# Reshaping a nanobody against RelE, swap by swap

The target is the bacterial addiction module toxin RelE.

Target sequence: MAYRLRFSPAVNKQIRKLDRPVAARIKRYLMNLDLTNPRSSGKPLAGDGGFWRYRAGDYRILATISDEEIIVLVVAISHRRQVYRQK

Starting nanobody: QVQLVESGGGLVQAGGSLRLSCAASGFLFGMVLMAWYRQAPGKQRELVAAILVQGFTIYADFVKGRFTISRGNAKNTVYLQMNSLSVEDTAVYYCATILVKRGGDENFYWGQGTQVTVSS

Backbone model:
């Protein structure tokens, strides 16, 4: 059974602000995910029912995977060189 | 350094409510997602709720509309309002965030947790 791929509103905004080649790379990566087995690539981040991380070039894609609703929801995109910020 | 300090846990009767708080420091609070996890004895730590940059919220299926996550950016604090509590909600509740460390890997940062105990 194939999972449906969904984007949060914040992620849709992020994608529109990216350079077009970068946005295309991220979209191409996501369109090529094995949505019958969304955990076959990427890796889990902490805990039961937590976040899953994928990588597309220099970008990280954070998602949640709901087995009950059969949805992969993309919740954040970030550049791999981005670090947390201190004031 | 990153610090997350939970408060607001305690003993409450079934059907009751609690509000948890998590004070955050050491990072740009409004630029990251914040999450609540919980861990009951003998179980894995599980996601309860998350609030993303710009305020979009995510809830675990078991929450079923009973909990609300929110953030107060002026106070660098994330909240979890828990209503209609049942014995199954008994757990240590942890505040968490995901930051990208120097060197490129994602790291979770956790608070020490606050105990929630629901009696029938």
């Amino acid at each position: 059974m194939a999972y449906r791929l969904r984007f949060s509103p914040a992620v849709n905004k992020q994608i529109r602000k990216l350079d077009r080649p970068v946005a295309a790379r991220i979209k191409r990566y996501l369109m090529n995910l094995d949505l019958t087995n969304p955990r076959s690539s990427g890796k889990p981040l902490a805990g039961d029912g937590g976040f899953w991380r994928y990588r597309a070039g220099d970008y990280r894609i954070l998602a949640t995977i709901s087995d009950e609703e059969i949805i992969v929801l993309v919740v954040a995109i970030s550049h791999r060189r981005q670090v947390y910020r201190q004031k | 350094q990153v610090q997350l300090v939970e408060s607001g846990g305690g003993l409450v009767q079934a059907g009751g409510s609690l509000r948890l708080s998590c004070a955050a420091s050491g990072f740009l609070f409004g630029m990251v997602l914040m999450a609540w996890y919980r861990q009951a004895p003998g179980k894995q730590r599980e996601l309860v709720a998350a609030i993303l940059v710009q305020g979009f919220t995510i809830y675990a299926d078991f929450v079923k509309g009973r909990f609300t996550i929110s953030r107060g950016n002026a106070k660098n604090t994330v909240y979890l309002q828990m209503n209609s509590l049942s014995v199954e909600d008994t757990a240590v509740y942890y505040c968490a965030t995901i930051l990208v460390k120097r060197g490129g890997d994602e790291n979770f940062y956790w608070g020490q947790g606050t105990q929630v105990t629901v009696s029938s």

All structures and binding changes here are a model's predictions, not measurements.

## Step 1: F108Q

The nanobody's Phe108 (numbering runs sequentially along each chain) sits in the CDR3 loop, against RelE's Leu45 and Ala46. For F108Q, predicted binding is lower, so the starting design remains the baseline, the design to beat.

The model cannot place the variant reliably. Trading an aromatic ring for a polar amide may remove packing that this version of the interface needs.

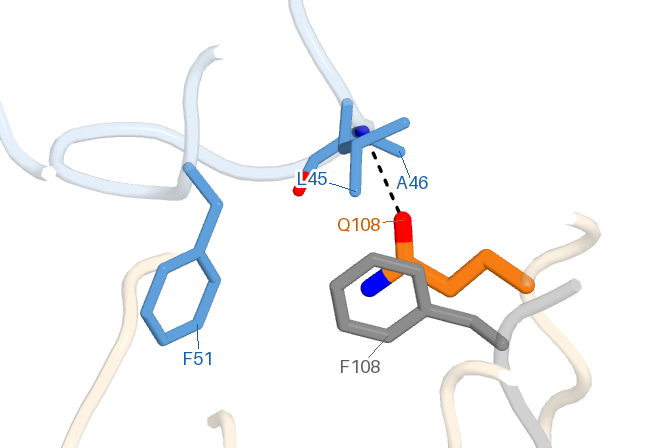
F108Q beside RelE's Leu45, Ala46 and Phe51, with the old side chain in gray, the new one in orange and target residues in blue. Dashes in these pictures mark polar contacts in a single prediction; some don't hold up in repeat predictions, and the text doesn't count them.

## Step 2: L28F, A50V, I58W

Leu28 in CDR1 lies against RelE's Arg85 and shares a backbone hydrogen bond with it. In CDR2, Ala50 grazes the target's Phe51, while Ile58 meets its Thr64, Leu73 and Val75. By the model's reckoning, enlarging all three gives a far weaker binder than the baseline.

No dependable pose emerges. Crowding is plausible, though no single swap can be blamed.

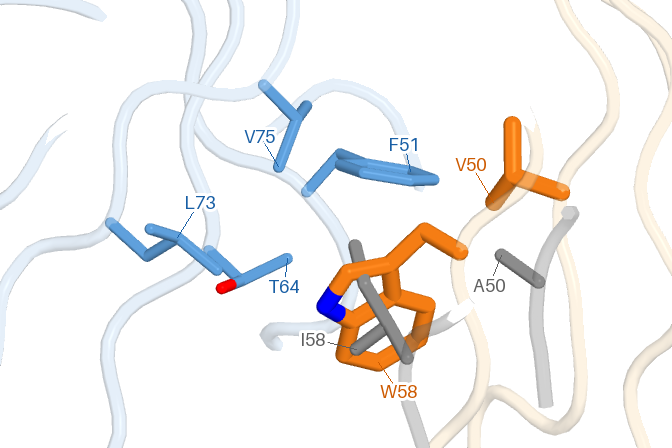
I58W and A50V with RelE's Phe51, Thr64, Leu73 and Val75.

## Step 3: I58N, L99Y, D105L

Ile58 turns polar at its contact with RelE's Thr64, Leu73 and Val75. In CDR3, Leu99 rests on the target's Tyr84, and Asp105 brushes its Arg60. The predicted interface is far worse than the baseline's.

The variant's placement is uncertain. Asparagine may suit the largely hydrophobic strand surface poorly, but the CDR3 swaps could also contribute.

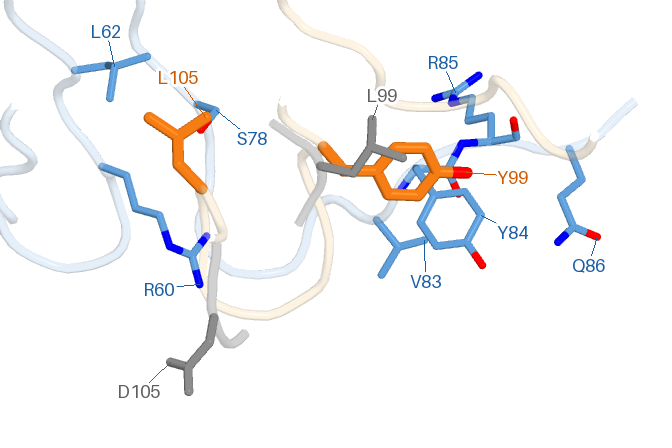
D105L and L99Y, overlaid on the earlier design's pose, near RelE's Arg60 and Tyr84.

## Step 4: L28Q, I58F, V100I

These swaps alter Leu28, on RelE's Arg85, and Ile58, on the strand patch around its Leu73. They also reach Val100 in CDR3, which skims the target's Arg60, Arg80 and Gln82 through Tyr84. For this trio, computed binding is much lower.

The model offers no trustworthy contacts. Both sets with an aromatic residue at binder position 58 fare badly, hinting at limited room there.

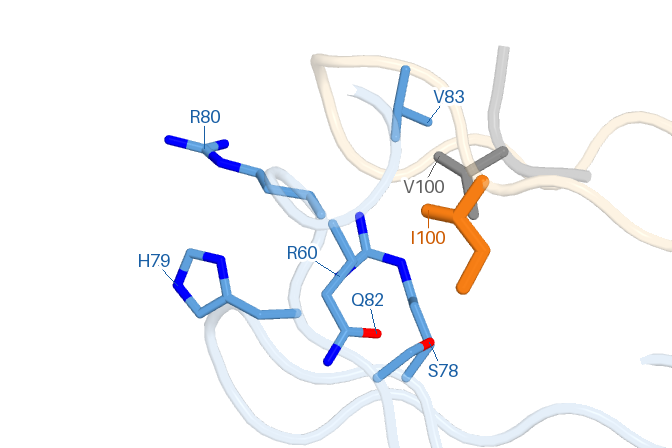
V100I among RelE's Arg60, Arg80, Gln82 and Val83.

## Step 5: L33D, D105Q, F108N

Leu33 in CDR1 leans on RelE's Phe51. Asp105 lightly touches the target's Arg60, and Phe108 covers its Leu45 and Ala46. The model rates the variant a far weaker binder, and the starting design is still the baseline.

There is no reliable pose to inspect. Burying a charge against an aromatic ring is usually costly, and losing Phe108 may compound the problem.

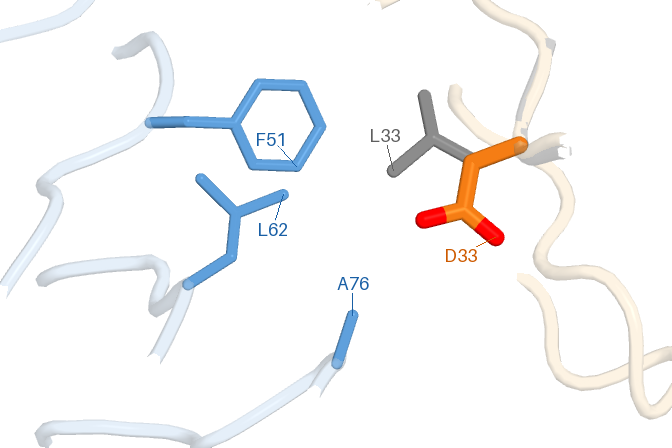
L33D, overlaid on the earlier design's pose, with RelE's Phe51, Leu62 and Ala76.

## Step 6: V53T, Q54D, V100A

Val53 and Gln54 in CDR2 just reach RelE's Ala10, with Gln54 also grazing its Lys13. Val100 loosely borders the target's Arg60 and the region around its Gln82. The modelled interface is far better than the baseline's, and all three swaps carry forward.

Asp54 now nestles against the target's Ala10 and hydrogen bonds to its backbone. Thr53 has no lasting contact, and Ala100 touches RelE only lightly. Aspartate is good at accepting hydrogen bonds from exposed backbone at a helix's start, which may apply here, although its effect is not isolated.

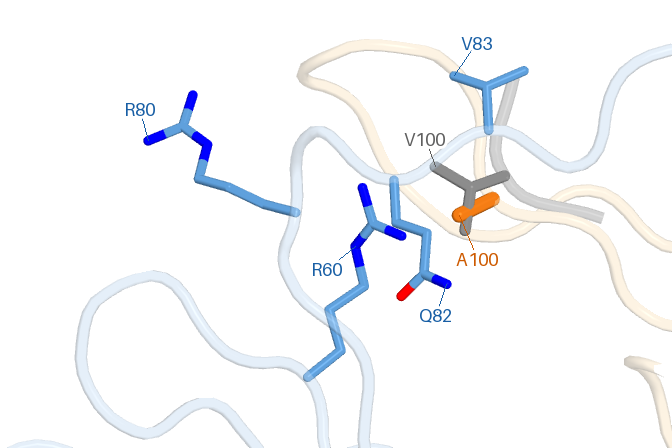
V100A with RelE's Arg60, Arg80, Gln82 and Val83.

## Step 7: F56Y

Phe56 in CDR2 sits against RelE's Pro9 and Leu73. For F56Y, predicted binding is steady, and the baseline keeps phenylalanine.

Tyrosine meets the same partners, suggesting that the ring does the packing and the hydroxyl adds little.

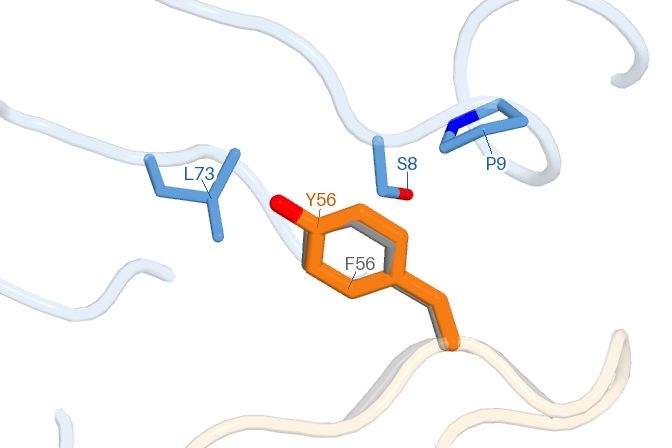
F56Y beside RelE's Ser8, Pro9 and Leu73.

## Step 8: D105E

In the current baseline, Asp105 forms salt bridges with RelE's Lys43, Arg53 and Arg55. By the model's estimate, D105E binds about as well, so aspartate stays.

Glutamate preserves those bridges. The target's long, flexible basic side chains can probably accommodate either length of acid.

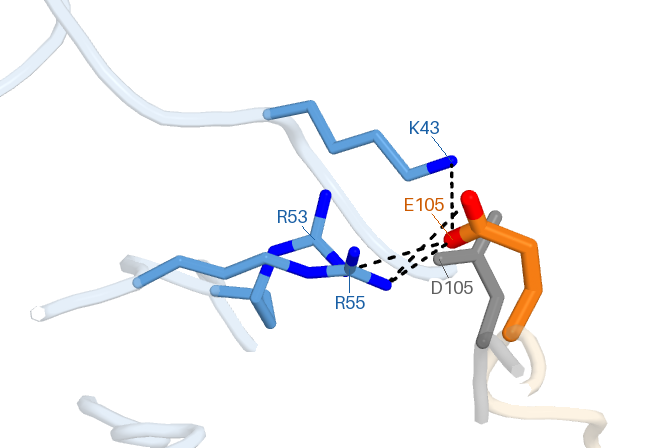
D105E with RelE's Lys43, Arg53 and Arg55.

## Step 9: G104E

Gly104 in CDR3 hydrogen bonds through its backbone to RelE's Arg60. The predicted interface for G104E is worse than the baseline's, and the swap is dropped.

That bond survives, but Ile58 loses contact with the target's Thr64, and Glu106 with its Leu45. A side chain in place of flexible glycine may shift how the nanobody sits, even when its charge complements the target.

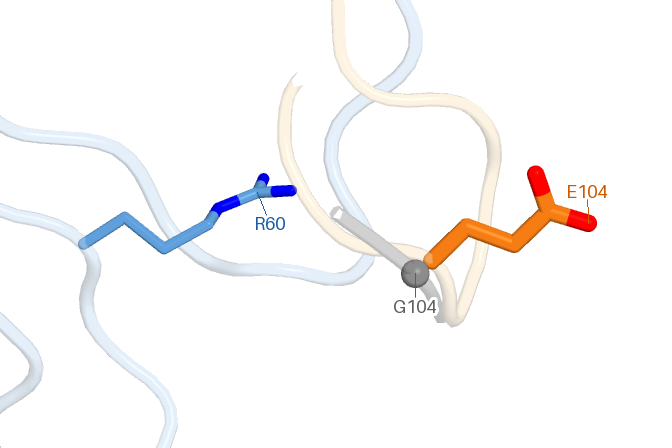
G104E next to RelE's Arg60.

## Step 10: F108Q

Phe108 still lies against RelE's Leu45 and Ala46, now in a design carrying the step 6 swaps. For F108Q, predicted binding is higher, and this variant becomes the baseline.

Gln108 keeps both contacts and adds a hydrogen bond to the backbone of the target's Ala46, while the nanobody's Tyr37 loses its own bond to that backbone. Ile98 gains contact with RelE's Leu62, as Asp61 and Glu106 stop packing against its Glu68 and Leu45, respectively.

The same swap hurts in step 1. Perhaps glutamine pays off only when the rest of the interface holds it in position to hydrogen bond.

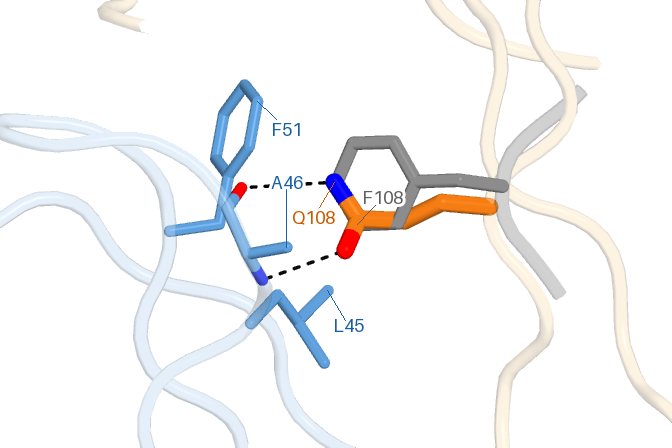
F108Q with RelE's Leu45, Ala46 and Phe51.

## Step 11: T53V, K101D, E106F

Thr53 grazes RelE's Ala10. In CDR3, Lys101 brushes the target's Arg60, and Glu106 forms salt bridges with its Arg53 and Arg60. The model judges this variant a stronger binder, making it the new baseline, with valine restored at position 53.

Phe106 lies against both arginines and extends to RelE's Ile61, Leu62, Ala76 and Ser78. Neither Val53 nor Asp101 holds a stable contact. The nanobody also gains packing at the target's Phe51 and Ala76, while CDR1 loses backbone bonds to its Tyr84 and Gln86. Broad aromatic packing plausibly outweighs the salt bridges, though reversing a positive charge near Arg60 may help too.

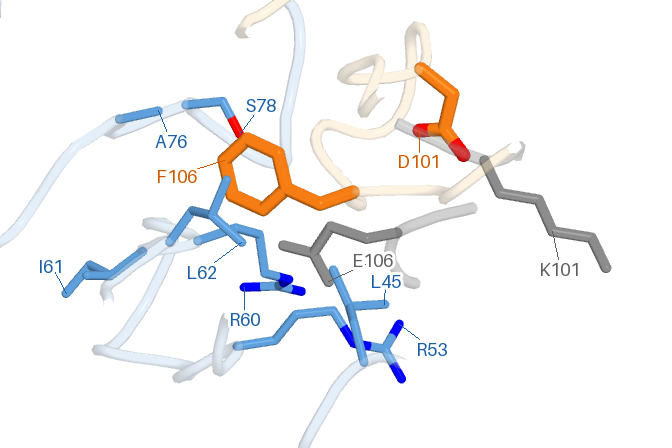
E106F and K101D with RelE's Arg53, Arg60, Ile61, Leu62, Ala76 and Ser78.

## Step 12: L33Y, L52Y, F106L

Leu33 touches RelE's Phe51, Leu52 in CDR2 meets its Val75, and Phe106 covers the patch around its Arg60 and Leu62. The computed interface with these swaps is far worse than the baseline's.

The model settles on no convincing pose. The tyrosines may be too bulky for sites that fit leucine, while Leu106 may leave its patch underfilled.

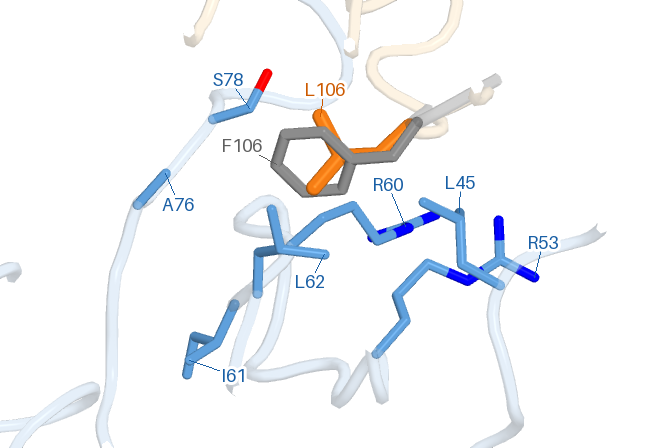
F106L against RelE's Arg53, Arg60, Leu62 and their neighbors.

## Step 13: G103E

Gly103 in CDR3 makes only glancing contact with RelE's His79 and Arg80. For G103E, expected binding is essentially unchanged, and the baseline stands.

Glu103 brushes the target's Arg60 and Arg80 without forming a salt bridge. Merely placing an acid near arginines appears to earn little.

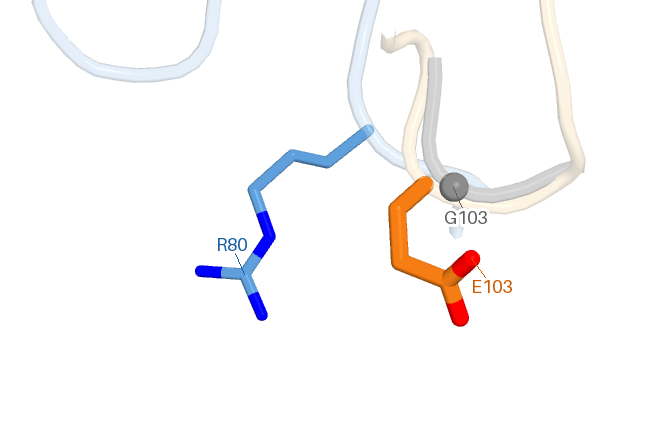
G103E near RelE's Arg80.

## Step 14: L33Y, I98D, F106L

Ile98 in CDR3 sits among RelE's Leu45, Phe51 and Leu62. Leu33 shares the contact with Phe51, and Phe106 the one with Leu62. In the model's view, this variant is a much weaker binder than the baseline.

Its placement is unresolved. Aspartate would bring a charge into an oily cluster, but L33Y and F106L also appear in step 12 and could explain the drop without it.

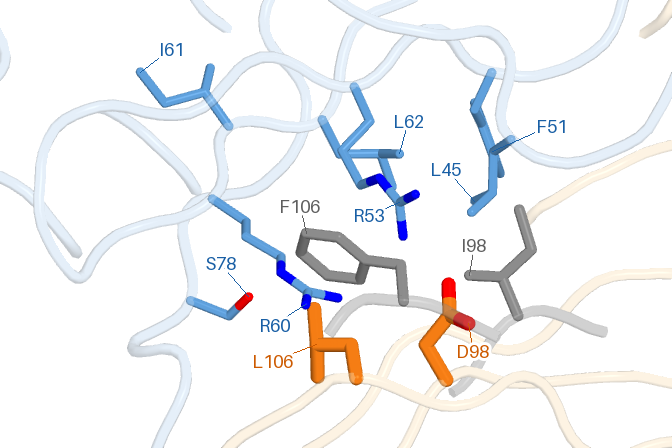
F106L and I98D with RelE's Leu45, Phe51, Arg60 and Leu62.

## Step 15: F56M, A100S, G104M

Phe56 rests on RelE's Pro9 and Leu73. Ala100 skims the target's Ser78, to which the backbone of Gly104 now hydrogen bonds. The predicted interface is about equal to the baseline's, so none of the swaps is kept.

Both methionines touch RelE only lightly, while Ser100 settles against its Arg60. CDR1 regains backbone bonds to the target's Tyr84 and Gln86, possibly offsetting the lost bond to Ser78 and lost packing at its Ala46 and Ala76.

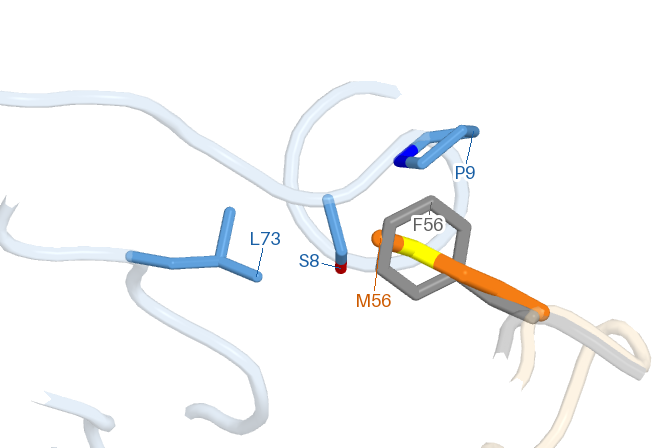
F56M beside RelE's Ser8, Pro9 and Leu73.

## Step 16: L33F, R102S, F106L

Leu33 contacts RelE's Phe51, Arg102 in CDR3 just reaches its Gln82, and Phe106 spans its strand surface around Leu62. For these swaps, predicted binding is far lower than the baseline's.

Leu106 retains only the target's Arg53 and Arg60. Phe33 reaches RelE's Leu62 as well as Phe51, Ser102 has no stable partner, and Gly104 loses its hydrogen bond. Leucine seems unable to replace the ring at 106. However, every F106L variant also has an aromatic residue at 33, so the effects cannot be separated.

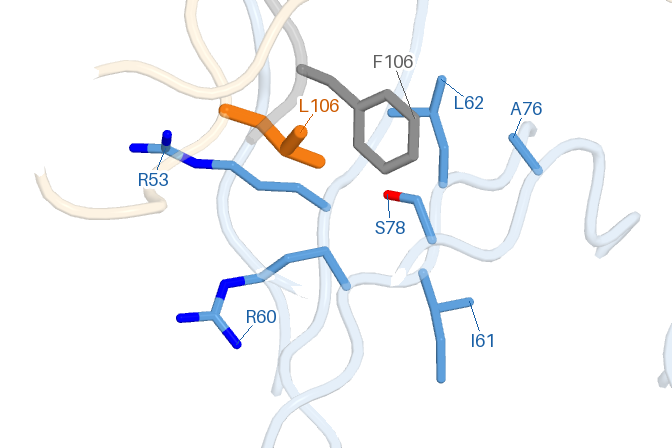
F106L with RelE's Arg53, Arg60, Ile61, Leu62, Ala76 and Ser78.

## Step 17: D54I, F56L, G104Q

Asp54 hydrogen bonds to the backbone of RelE's Ala10, Phe56 meets its Pro9 and Leu73, and Gly104 bonds to its Ser78. By the model's reckoning, this variant is about as good a binder as the baseline, which stays.

Ile54 keeps the packing but not the hydrogen bond, and Leu56 and Gln104 make only faint contacts. Renewed CDR1 backbone bonds to the target's Tyr84 and Gln86 may compensate. The Asp54 bond therefore looks dispensable in this setting.

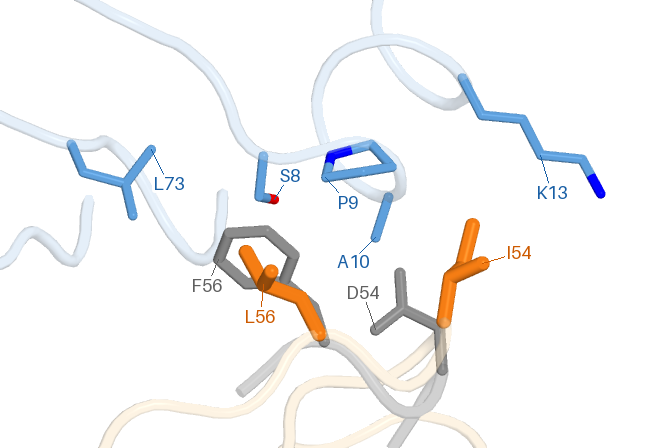
D54I and F56L with RelE's Ser8, Pro9, Ala10, Lys13 and Leu73.

## Step 18: I58N, R102H, D105F

Ile58 now lies against RelE's Phe51 and Leu73. Arg102 grazes the target's Gln82, and Asp105 forms a salt bridge with its Arg60. The modelled interface is worse than the baseline's, and the swaps are set aside.

Asn58 only skims RelE's Thr64, and His102 its Arg85. Phe105 rests on Arg60 but cannot pair with its charge. The lost hydrophobic packing and salt bridge are both plausible causes.

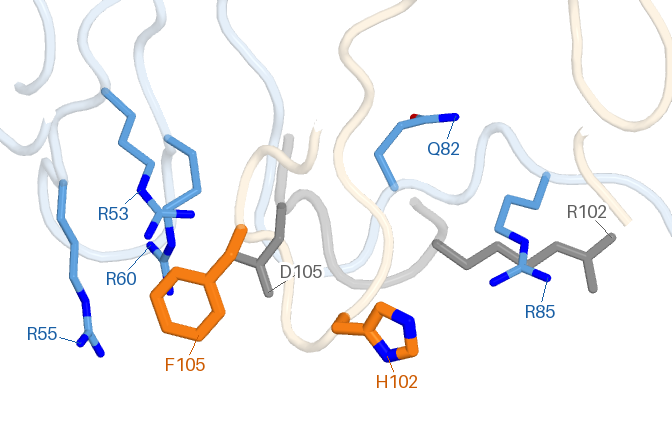
D105F and R102H near RelE's Arg53, Arg55, Arg60, Gln82 and Arg85.

## What RelE wants from a binder

The best design comes from step 11 and is predicted to bind far better than the start. It carries Q54D, V100A, K101D, E106F and F108Q.

Final nanobody: QVQLVESGGGLVQAGGSLRLSCAASGFLFGMVLMAWYRQAPGKQRELVAAILVDGFTIYADFVKGRFTISRGNAKNTVYLQMNSLSVEDTAVYYCATILADRGGDFNQYWGQGTQVTVSS

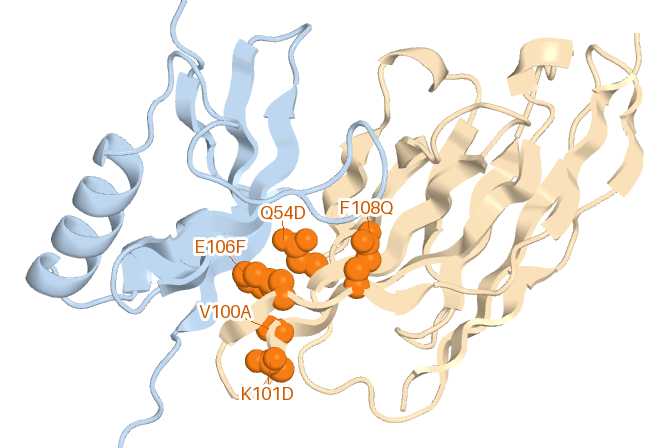
The final complex, with RelE in pale blue, the nanobody in pale orange and side chains that differ from the start as orange spheres.

The predictions favor snug hydrophobic coverage of RelE's Phe51 and the neighboring strands. The nanobody's Leu33, Leu52, Ile58 and Ile98 supply medium-sized aliphatic side chains, while Phe106 spreads a ring from the target's arginines to its Leu62 and Ala76. The framework contributes too: Arg45 and Leu47 pair with the backbone of RelE's Asp48, and Trp110 covers its Ala46.

Around that core, the model favors well-placed polar groups. These include an acid at binder position 105 facing basic residues and, once the step 6 swaps are present, glutamine at 108 bonding to the target's backbone. Asp54 and a small residue at 100 belong to the largest predicted gain, although positions 54, 56, 100 and 103 all accept alternatives.

The predictions argue against glutamate at binder position 104. On the less certain evidence of combined swaps, they also disfavor charge at 33 or 98, asparagine at 58, aromatic bulk at 33, 52 or 58, and shrinking Phe106 to leucine.